Mutations in a nanobody designed against Desulfocurvus bacteriohemerythrin

The starting design was a 118-residue nanobody (VHH), modelled with its CDR1 and CDR2 loops against a helical face of bacteriohemerythrin from Desulfocurvus. All structures and effects on binding described here were computed, and none was measured. Residues are numbered sequentially along each chain, without an antibody numbering scheme.

Target sequence: MPRIEWNDSLKLGVAKLDKQHEKLVGLMNDLFDACTQGRGADVVEEAIFEAHDYIDYHFTSEQRLMEEYEYPDLGEHVDEHDDYIVQAADDFAVLREGAGDEAREVLERLTGWWVEHIGGPDRGLADFLRAQGLK

Starting nanobody: QVKLEESGGGLVQAGGSLRLSCAASGSRFLFKSMGWFRQAPGKEREFVADIRRIAGFTYYADSVKGRFTIYRDNYKNTVYLQMNSLKPEDTAVYYCNAVEGGDDPEYWGQGTQVTVSS

The two are predicted to dock like this:
């Protein structure tokens, strides 16, 4: 799924996470559009920069929440973030080198990860945070 | 505790090459960026190169563009600086730098000497 439809099924009930996830989905969709609409290398580069910068911000913000609330599964959650970072470095490099036959597969990997991560590990985190009283 | 260990410095003839390495340990998280600064005797420490963890964006000082290449192994939390076409002006102590992310502190290595003779 290269474009993500933002809707209530992705909301986790923690305002900070929901706001950041909505922004992330928007940036992932902007990246997909930049790569598929023939906008030129400068537009693709800007979309990649904005996405990578916000991903970094979001992972840092989420990890600080897990530390603050002593989330029991912090280690596994951070491992998933790190795994994404390692794969995404290669995938972004492919996109920055220009649209080739691999662009669709790469975009699907970069963007599709978020639906699964939000609905799984991040939902687990949000459930824990709500139990601690965070809204 | 975060520790940065540089290696790969040494004496080389002008026109030669060296590869610096900096291995990071003690961090729970991958560093947002890792890079290199250098300081020649009697001069200010100056930026050399930097690389981001996610999309591999690289930044270079004008004085090293085209001659130096920075790259990173996120699995090992290690950054490398390939230095080609070295000049006597590149002689300096090279310091590894790492930034953890957000408002988190930055870290510095103890430095490795690079000496380029004519």
């Amino acid at each position: 799924m290269p474009r993500i439809e933002w809707n209530d099924s992705l909301k986790l009930g923690v305002a900070k996470l929901d706001k950041q996830h909505e922004k992330l989905v928007g940036l992932m969709n902007d990246l997909f559009d930049a790569c598929t609409q023939g906008r030129g290398a400068d537009v693709v580069e800007e979309a990649i920069f904005e996405a990578h910068d916000y991903i970094d911000y979001h992972f840092t913000s989420e990890q600080r929440l897990m530390e603050e609330y002593e989330y029991p599964d912090l280690g596994e959650h951070v491992d998933e973030h790190d795994d994404y970072i390692v794969q995404a470095a290669d995938d972004f490099a492919v996109l920055r080198e220009g649209a080739g036959d691999e662009a669709r597969e790469v975009l699907e990997r970069l963007t599709g990860w978020w639906v699964e991560h939000i609905g799984g590990p991040d939902r687990g985190l949000a459930d824990f945070l709500r139990a601690q009283g965070l809204k | 505790q975060v520790k940065l260990e540089e290696s790969g410095g040494g004496l080389v003839q002008a026109g030669g090459s060296l590869r610096l390495s900096c291995a990071a340990s003690g961090s729970r998280f991958l560093f947002k960026s890792m890079g290199w600064f250098r300081q020649a005797p009697g001069k200010e420490r100056e930026f050399v190169a930097d690389i981001r963890r996610i999309a591999g964006f690289t930044y270079y000082a004008d004085s090293v563009k085209g001659r130096f290449t920075i790259y990173r192994d996120n699995y090992k939390n290690t950054v490398y600086l390939q230095m080609n076409s070295l000049k006597p002006e590149d002689t300096a102590v090279y310091y590894c730098n790492a930034v953890e992310g957000g408002d988190d502190p930055e870290y510095w290595g103890q430095g490795t000497q690079v000496t380029v003779s004519s």

In CDR2, Ile54, Ala55 and Phe57 lay against a largely nonpolar stretch of the target around Phe49, His52, Ile85 and Phe92, while Arg52 and Arg53 formed salt bridges with target Asp53 and Asp56, respectively. In CDR1, Arg28 paired with target Glu67, Phe29 rested nearby, and Leu30 met target Asp82 and Ile85. Framework Tyr75 touched target Val86. This design served as the current lead until a mutant outperformed it.

The first mutant, R52H + A55W + Y59K, was predicted to diminish binding. It could not be placed reliably on the target. In CDR2, it gave up the arginine paired with target Asp53, put a bulky ring where Ala55 had fitted against target His52 and Phe92, and added a charge near target Phe49. Any of these could have been responsible.

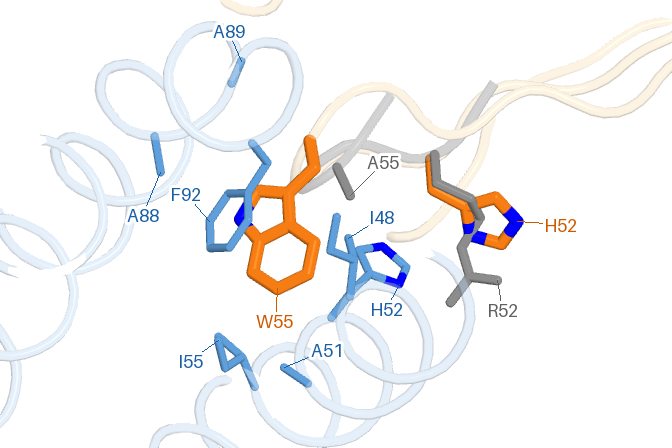
A55W and R52H near target Ile48, His52 and Phe92, with old side chains gray, new ones orange and target residues blue. The close-ups each come from a single predicted structure, whose polar contacts are dashed; a bond that most other predictions lack is treated as absent in the text.

With F57L, the modelled interaction got weaker. The phenylalanine had spanned target Glu45, Ile48, Phe49, His52 and Arg96. Leucine is also hydrophobic but lacks a broad, flat ring, so it may have covered too little of that surface, although no dependable pose emerged to show this.

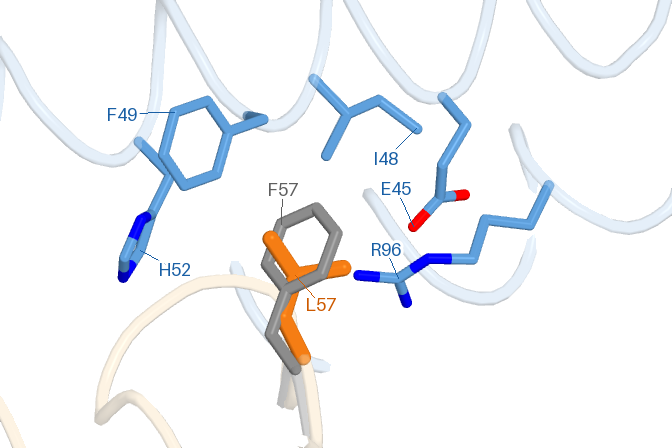
F57L beside target Glu45, Ile48, Phe49, His52 and Arg96.

R53G was predicted to be damaging. Binder Arg53 had both paired with target Asp56 and leaned on target Ile85. Glycine can do neither and may also loosen the loop, which could explain why the mutant's placement was uncertain.

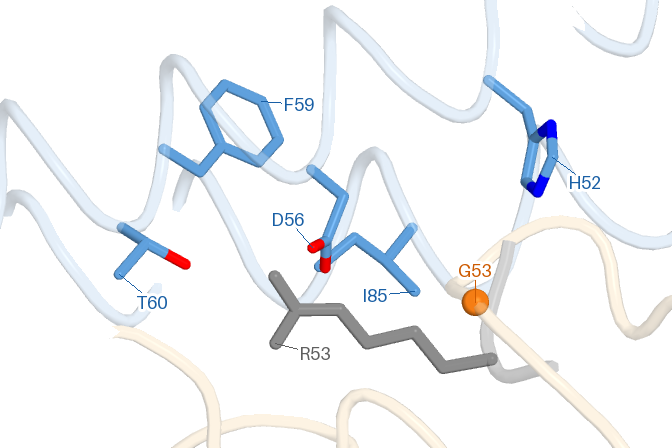
R53G laid onto the earlier design's pose, near target Asp56 and Ile85.

G102L, in CDR3, was predicted to be tolerated, with essentially no change in binding. Glycine had only grazed target Thr60, whereas leucine packed against target Tyr57 and Thr60 and made a backbone hydrogen bond to target Arg64. Binder Arg53 also packed against target Asp56. These added contacts brought no evident benefit, and the mutation was not kept.

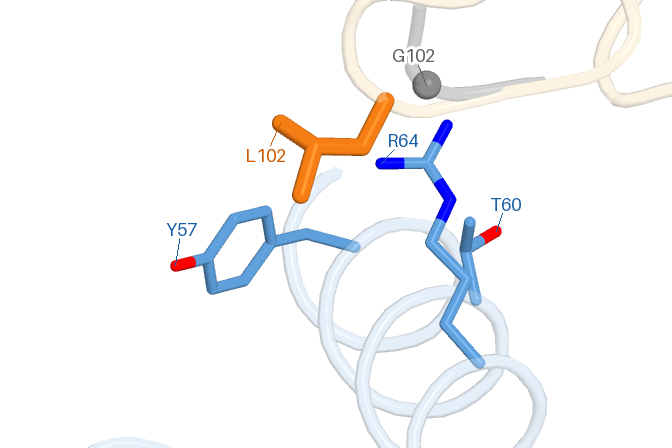
G102L beside target Tyr57, Thr60 and Arg64.

The modelled interaction weakened with L30G + I54Y + G102T, and its geometry was unresolved. Binder Leu30 lost the side chain that had met target Asp82 and Ile85. Ile54, nestled among target His52, Ile55, Asp56, Ile85 and Phe92, became a larger ring that may not have fitted. Neither effect could be separated from that of the threonine in CDR3.

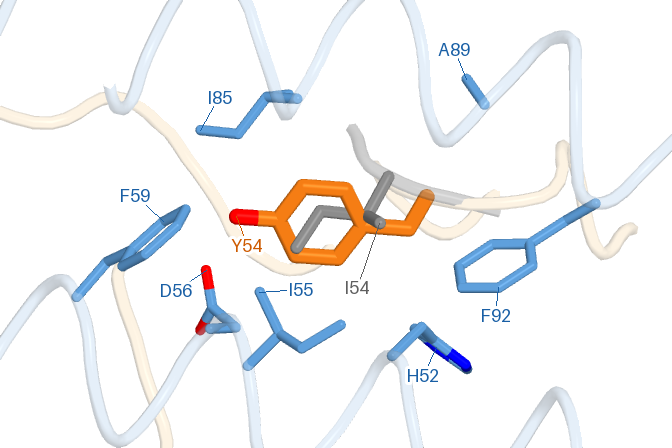
I54Y among target His52, Ile55, Asp56, Ile85 and Phe92.

A55N was predicted to diminish binding. The alanine had sat against target His52 and Phe92, with its backbone hydrogen-bonded to target Arg96. Without a trustworthy pose the cause remained open, but the loss with asparagine here, and with tryptophan in the earlier combination, suggested limited room.

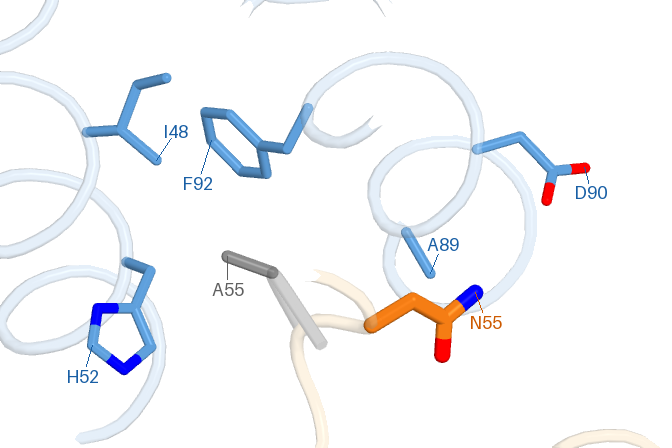
A55N laid onto the earlier design's pose, near target His52, Ala89 and Phe92.

F29Y was predicted to be advantageous and became the current lead. This CDR1 ring had packed against target Gln63, Glu67 and Val78. Tyrosine stayed against Gln63 and Val78 and hydrogen-bonded to Glu67, while binder Arg28 lost its salt bridge to that glutamate. A hydroxyl can donate a hydrogen bond to a carboxylate, so tyrosine probably suited this partly polar spot better.

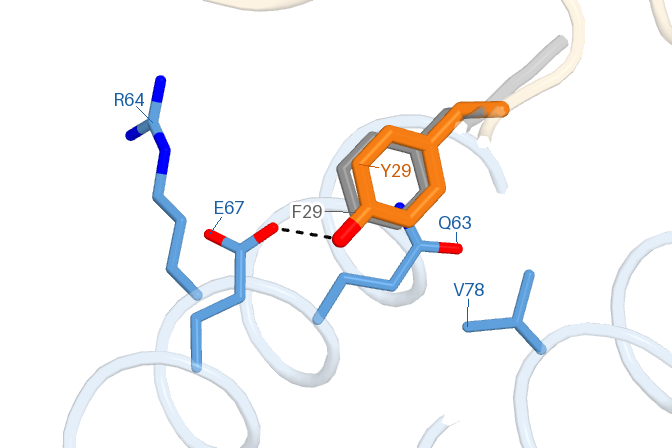
F29Y beside target Gln63, Glu67 and Val78.

I54K made the modelled interaction much weaker. No reliable pose was found. The isoleucine had been surrounded by target side chains that included nonpolar Ile55, Ile85 and Phe92. Burying a charge there would be costly, probably more than nearby target Asp56 could offset.

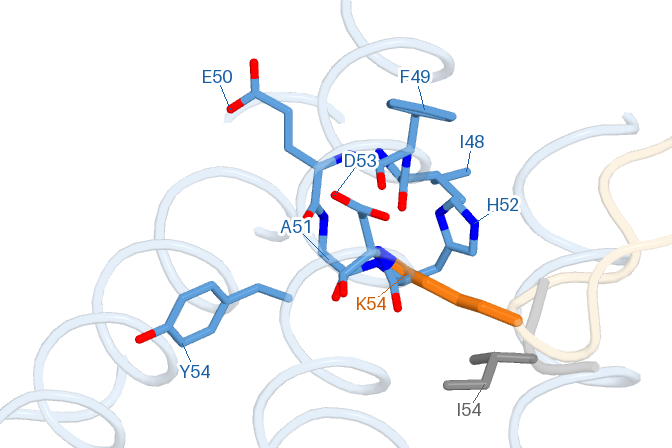
I54K laid onto the earlier design's pose, with target Ile48, Phe49, His52 and Asp53.

G101R was predicted to boost binding and joined F29Y in the current lead. The CDR3 glycine had hardly reached target Arg64. Arginine lay against target Thr60 and formed a salt bridge with target Glu67, which apparently outweighed the like charge of nearby Arg64. Elsewhere, binder Arg52 gained a hydrogen bond to target His52, and binder Leu30 lost contact with target Ile85.

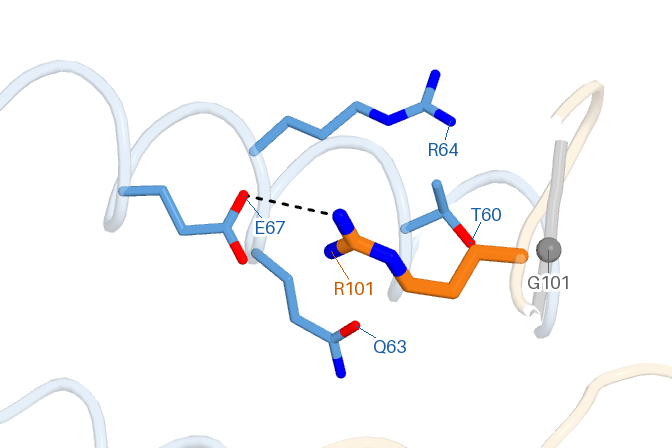
G101R beside target Thr60, Arg64 and Glu67.

F57L, made on this new background, was predicted to be severely damaging. In place of the ring's broad packing, leucine only brushed target Glu45, Phe49 and Arg96. Binder Arg52 still touched target His52 but lost its hydrogen bond there and its salt bridge to target Asp53. Binder Ile54 left target Phe92, though it gained a backbone hydrogen bond to target Ala89. The ring therefore seemed to help position the rest of CDR2.

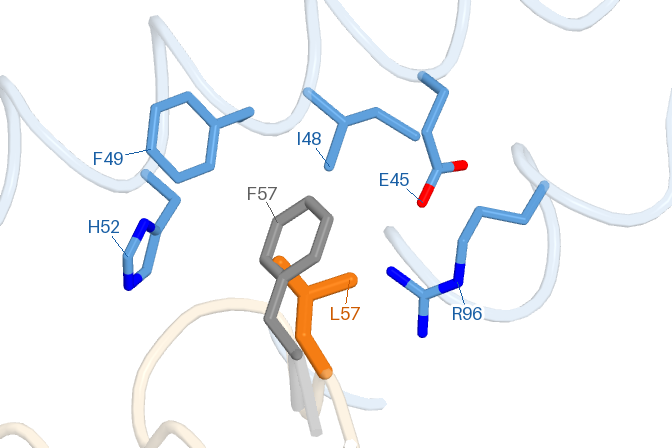
F57L with target Glu45, Ile48, Phe49, His52 and Arg96.

R28Y sharply diminished predicted binding. Both the old and new CDR1 side chains packed against target Val78. Binder Leu30 regained target Ile85, and binder Phe57 lost target Glu45. These small shifts did not explain so large a drop. Removing a positive charge from beside an acidic surface may have contributed.

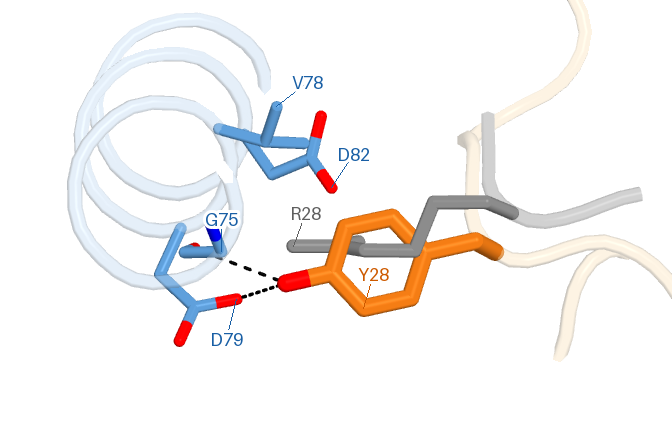
R28Y near target Val78, Asp79 and Asp82.

Y29W + G56A + F57L gave a weaker modelled interaction. Tryptophan kept the packing on target Gln63, Glu67 and Val78 but lacked tyrosine's hydrogen bond. The new alanine only skimmed target Ala89 and Arg96, and leucine retained just Phe49 and His52 of the ring's target partners. Binder Arg52 again lost its polar links to target His52 and Asp53, while binder Leu30 regained target Ile85. Since F57L had been unfavorable alone, the result said little about the other mutations.

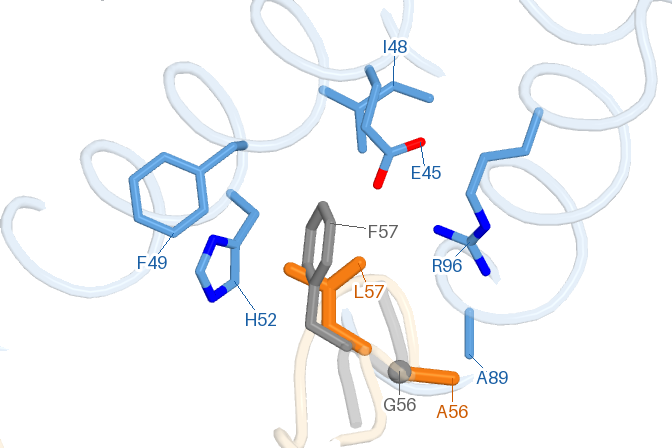
F57L and G56A near target Phe49, His52, Ala89 and Arg96.

For L30E + R52N + R101F, the modelled interaction got far weaker, and no convincing pose remained. The mutations put a negative charge where Leu30 had touched target Asp82 and removed the arginines paired with target Asp53 and Glu67. Poorer charge matching was a plausible cause, but no single mutation could be blamed.

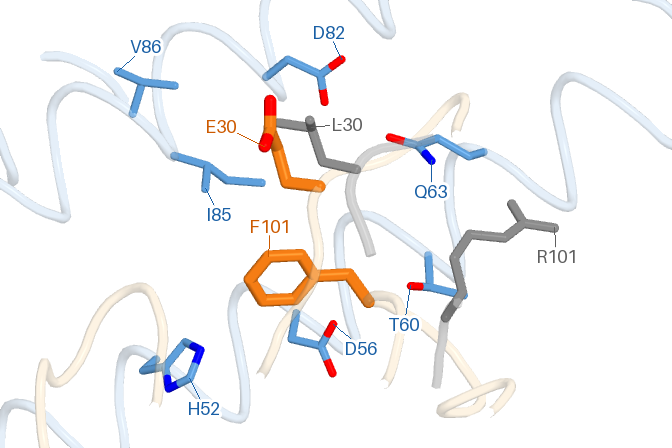
R101F and L30E with target Thr60, Gln63, Asp82 and Ile85.

L30M + K32H + Y59W was predicted to boost binding, and all three mutations entered the current lead. In CDR1, flexible methionine reached target Ile85 as well as Asp82, and histidine hydrogen-bonded to target Asp56, which lysine had merely rested against. In CDR2, the larger tryptophan packed on target Phe49, where tyrosine had made only glancing contact. Binder Tyr75 gained a hydrogen bond to target Asp83, and binder Ile54 lost contact with target Phe92. The credit belonged to the combination, as none was tested alone.

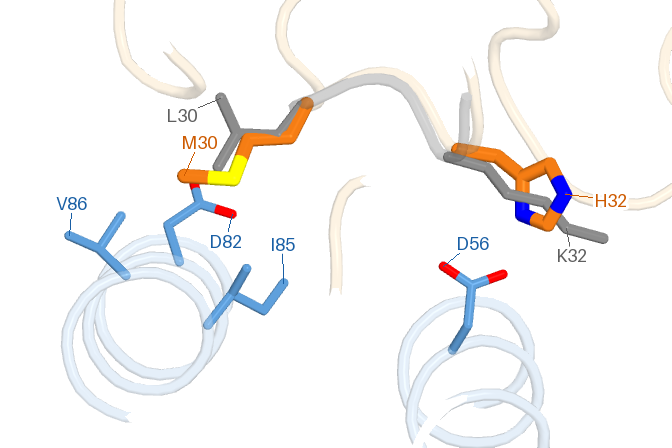
L30M and K32H beside target Asp56, Asp82 and Ile85.

F57L in this setting was predicted to be damaging. Leucine held on to target Phe49 and His52 but no longer packed against Glu45, Ile48 or Arg96. Even with binder Trp59 now on target Phe49, the reach of phenylalanine appeared to matter, and it was retained.

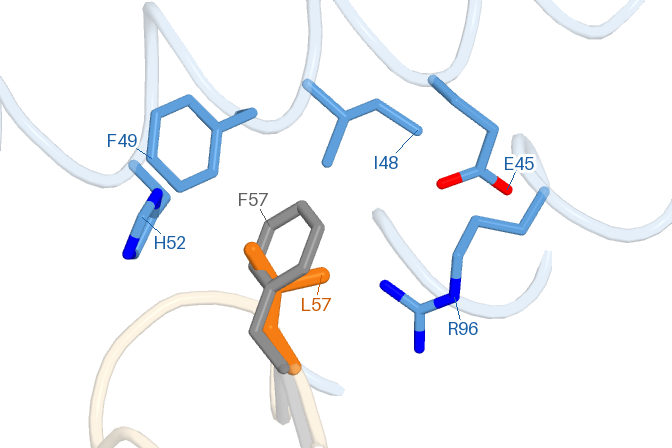
F57L against target Glu45, Ile48, Phe49, His52 and Arg96.

The best design overall carried F29Y + L30M + K32H + Y59W + G101R. Its predicted binding was far stronger than that of the start, and its interface was modelled with confidence. In that model, binder Asp104 also formed a salt bridge with target Arg64.

Final nanobody: QVKLEESGGGLVQAGGSLRLSCAASGSRYMFHSMGWFRQAPGKEREFVADIRRIAGFTWYADSVKGRFTIYRDNYKNTVYLQMNSLKPEDTAVYYCNAVERGDDPEYWGQGTQVTVSS

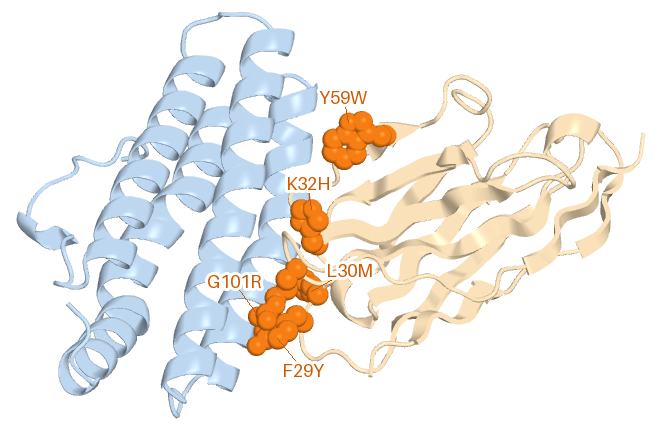
The whole final complex, with the target pale blue, the binder pale orange and side chains that differ from the start as orange spheres.

The predictions favored a close-fitting, nonpolar CDR2 core: binder Ile54 against target His52, Ile55 and Ile85, a small Ala55 against target Phe92, and the aromatic Phe57 across target Ile48, Phe49 and His52. Around it, they favored positive charges facing the target's acids, with binder Arg52 at Asp53, Arg53 at Asp56 and Arg101 at Glu67. Binder position 29 did best with tyrosine, which could both pack and hydrogen-bond to target Glu67. Binder Met30, His32 and Trp59 were favored as a set.

The predictions argued against a charge at binder position 54, a larger side chain at 55, leucine at 57, glycine at 53 and, for less clear reasons, tyrosine in place of Arg28. Warnings against replacing binder Arg52, or putting glycine or an acid at position 30, were less firm because they came only from combined mutations. Extra contact alone, as with leucine at binder position 102, offered no predicted gain.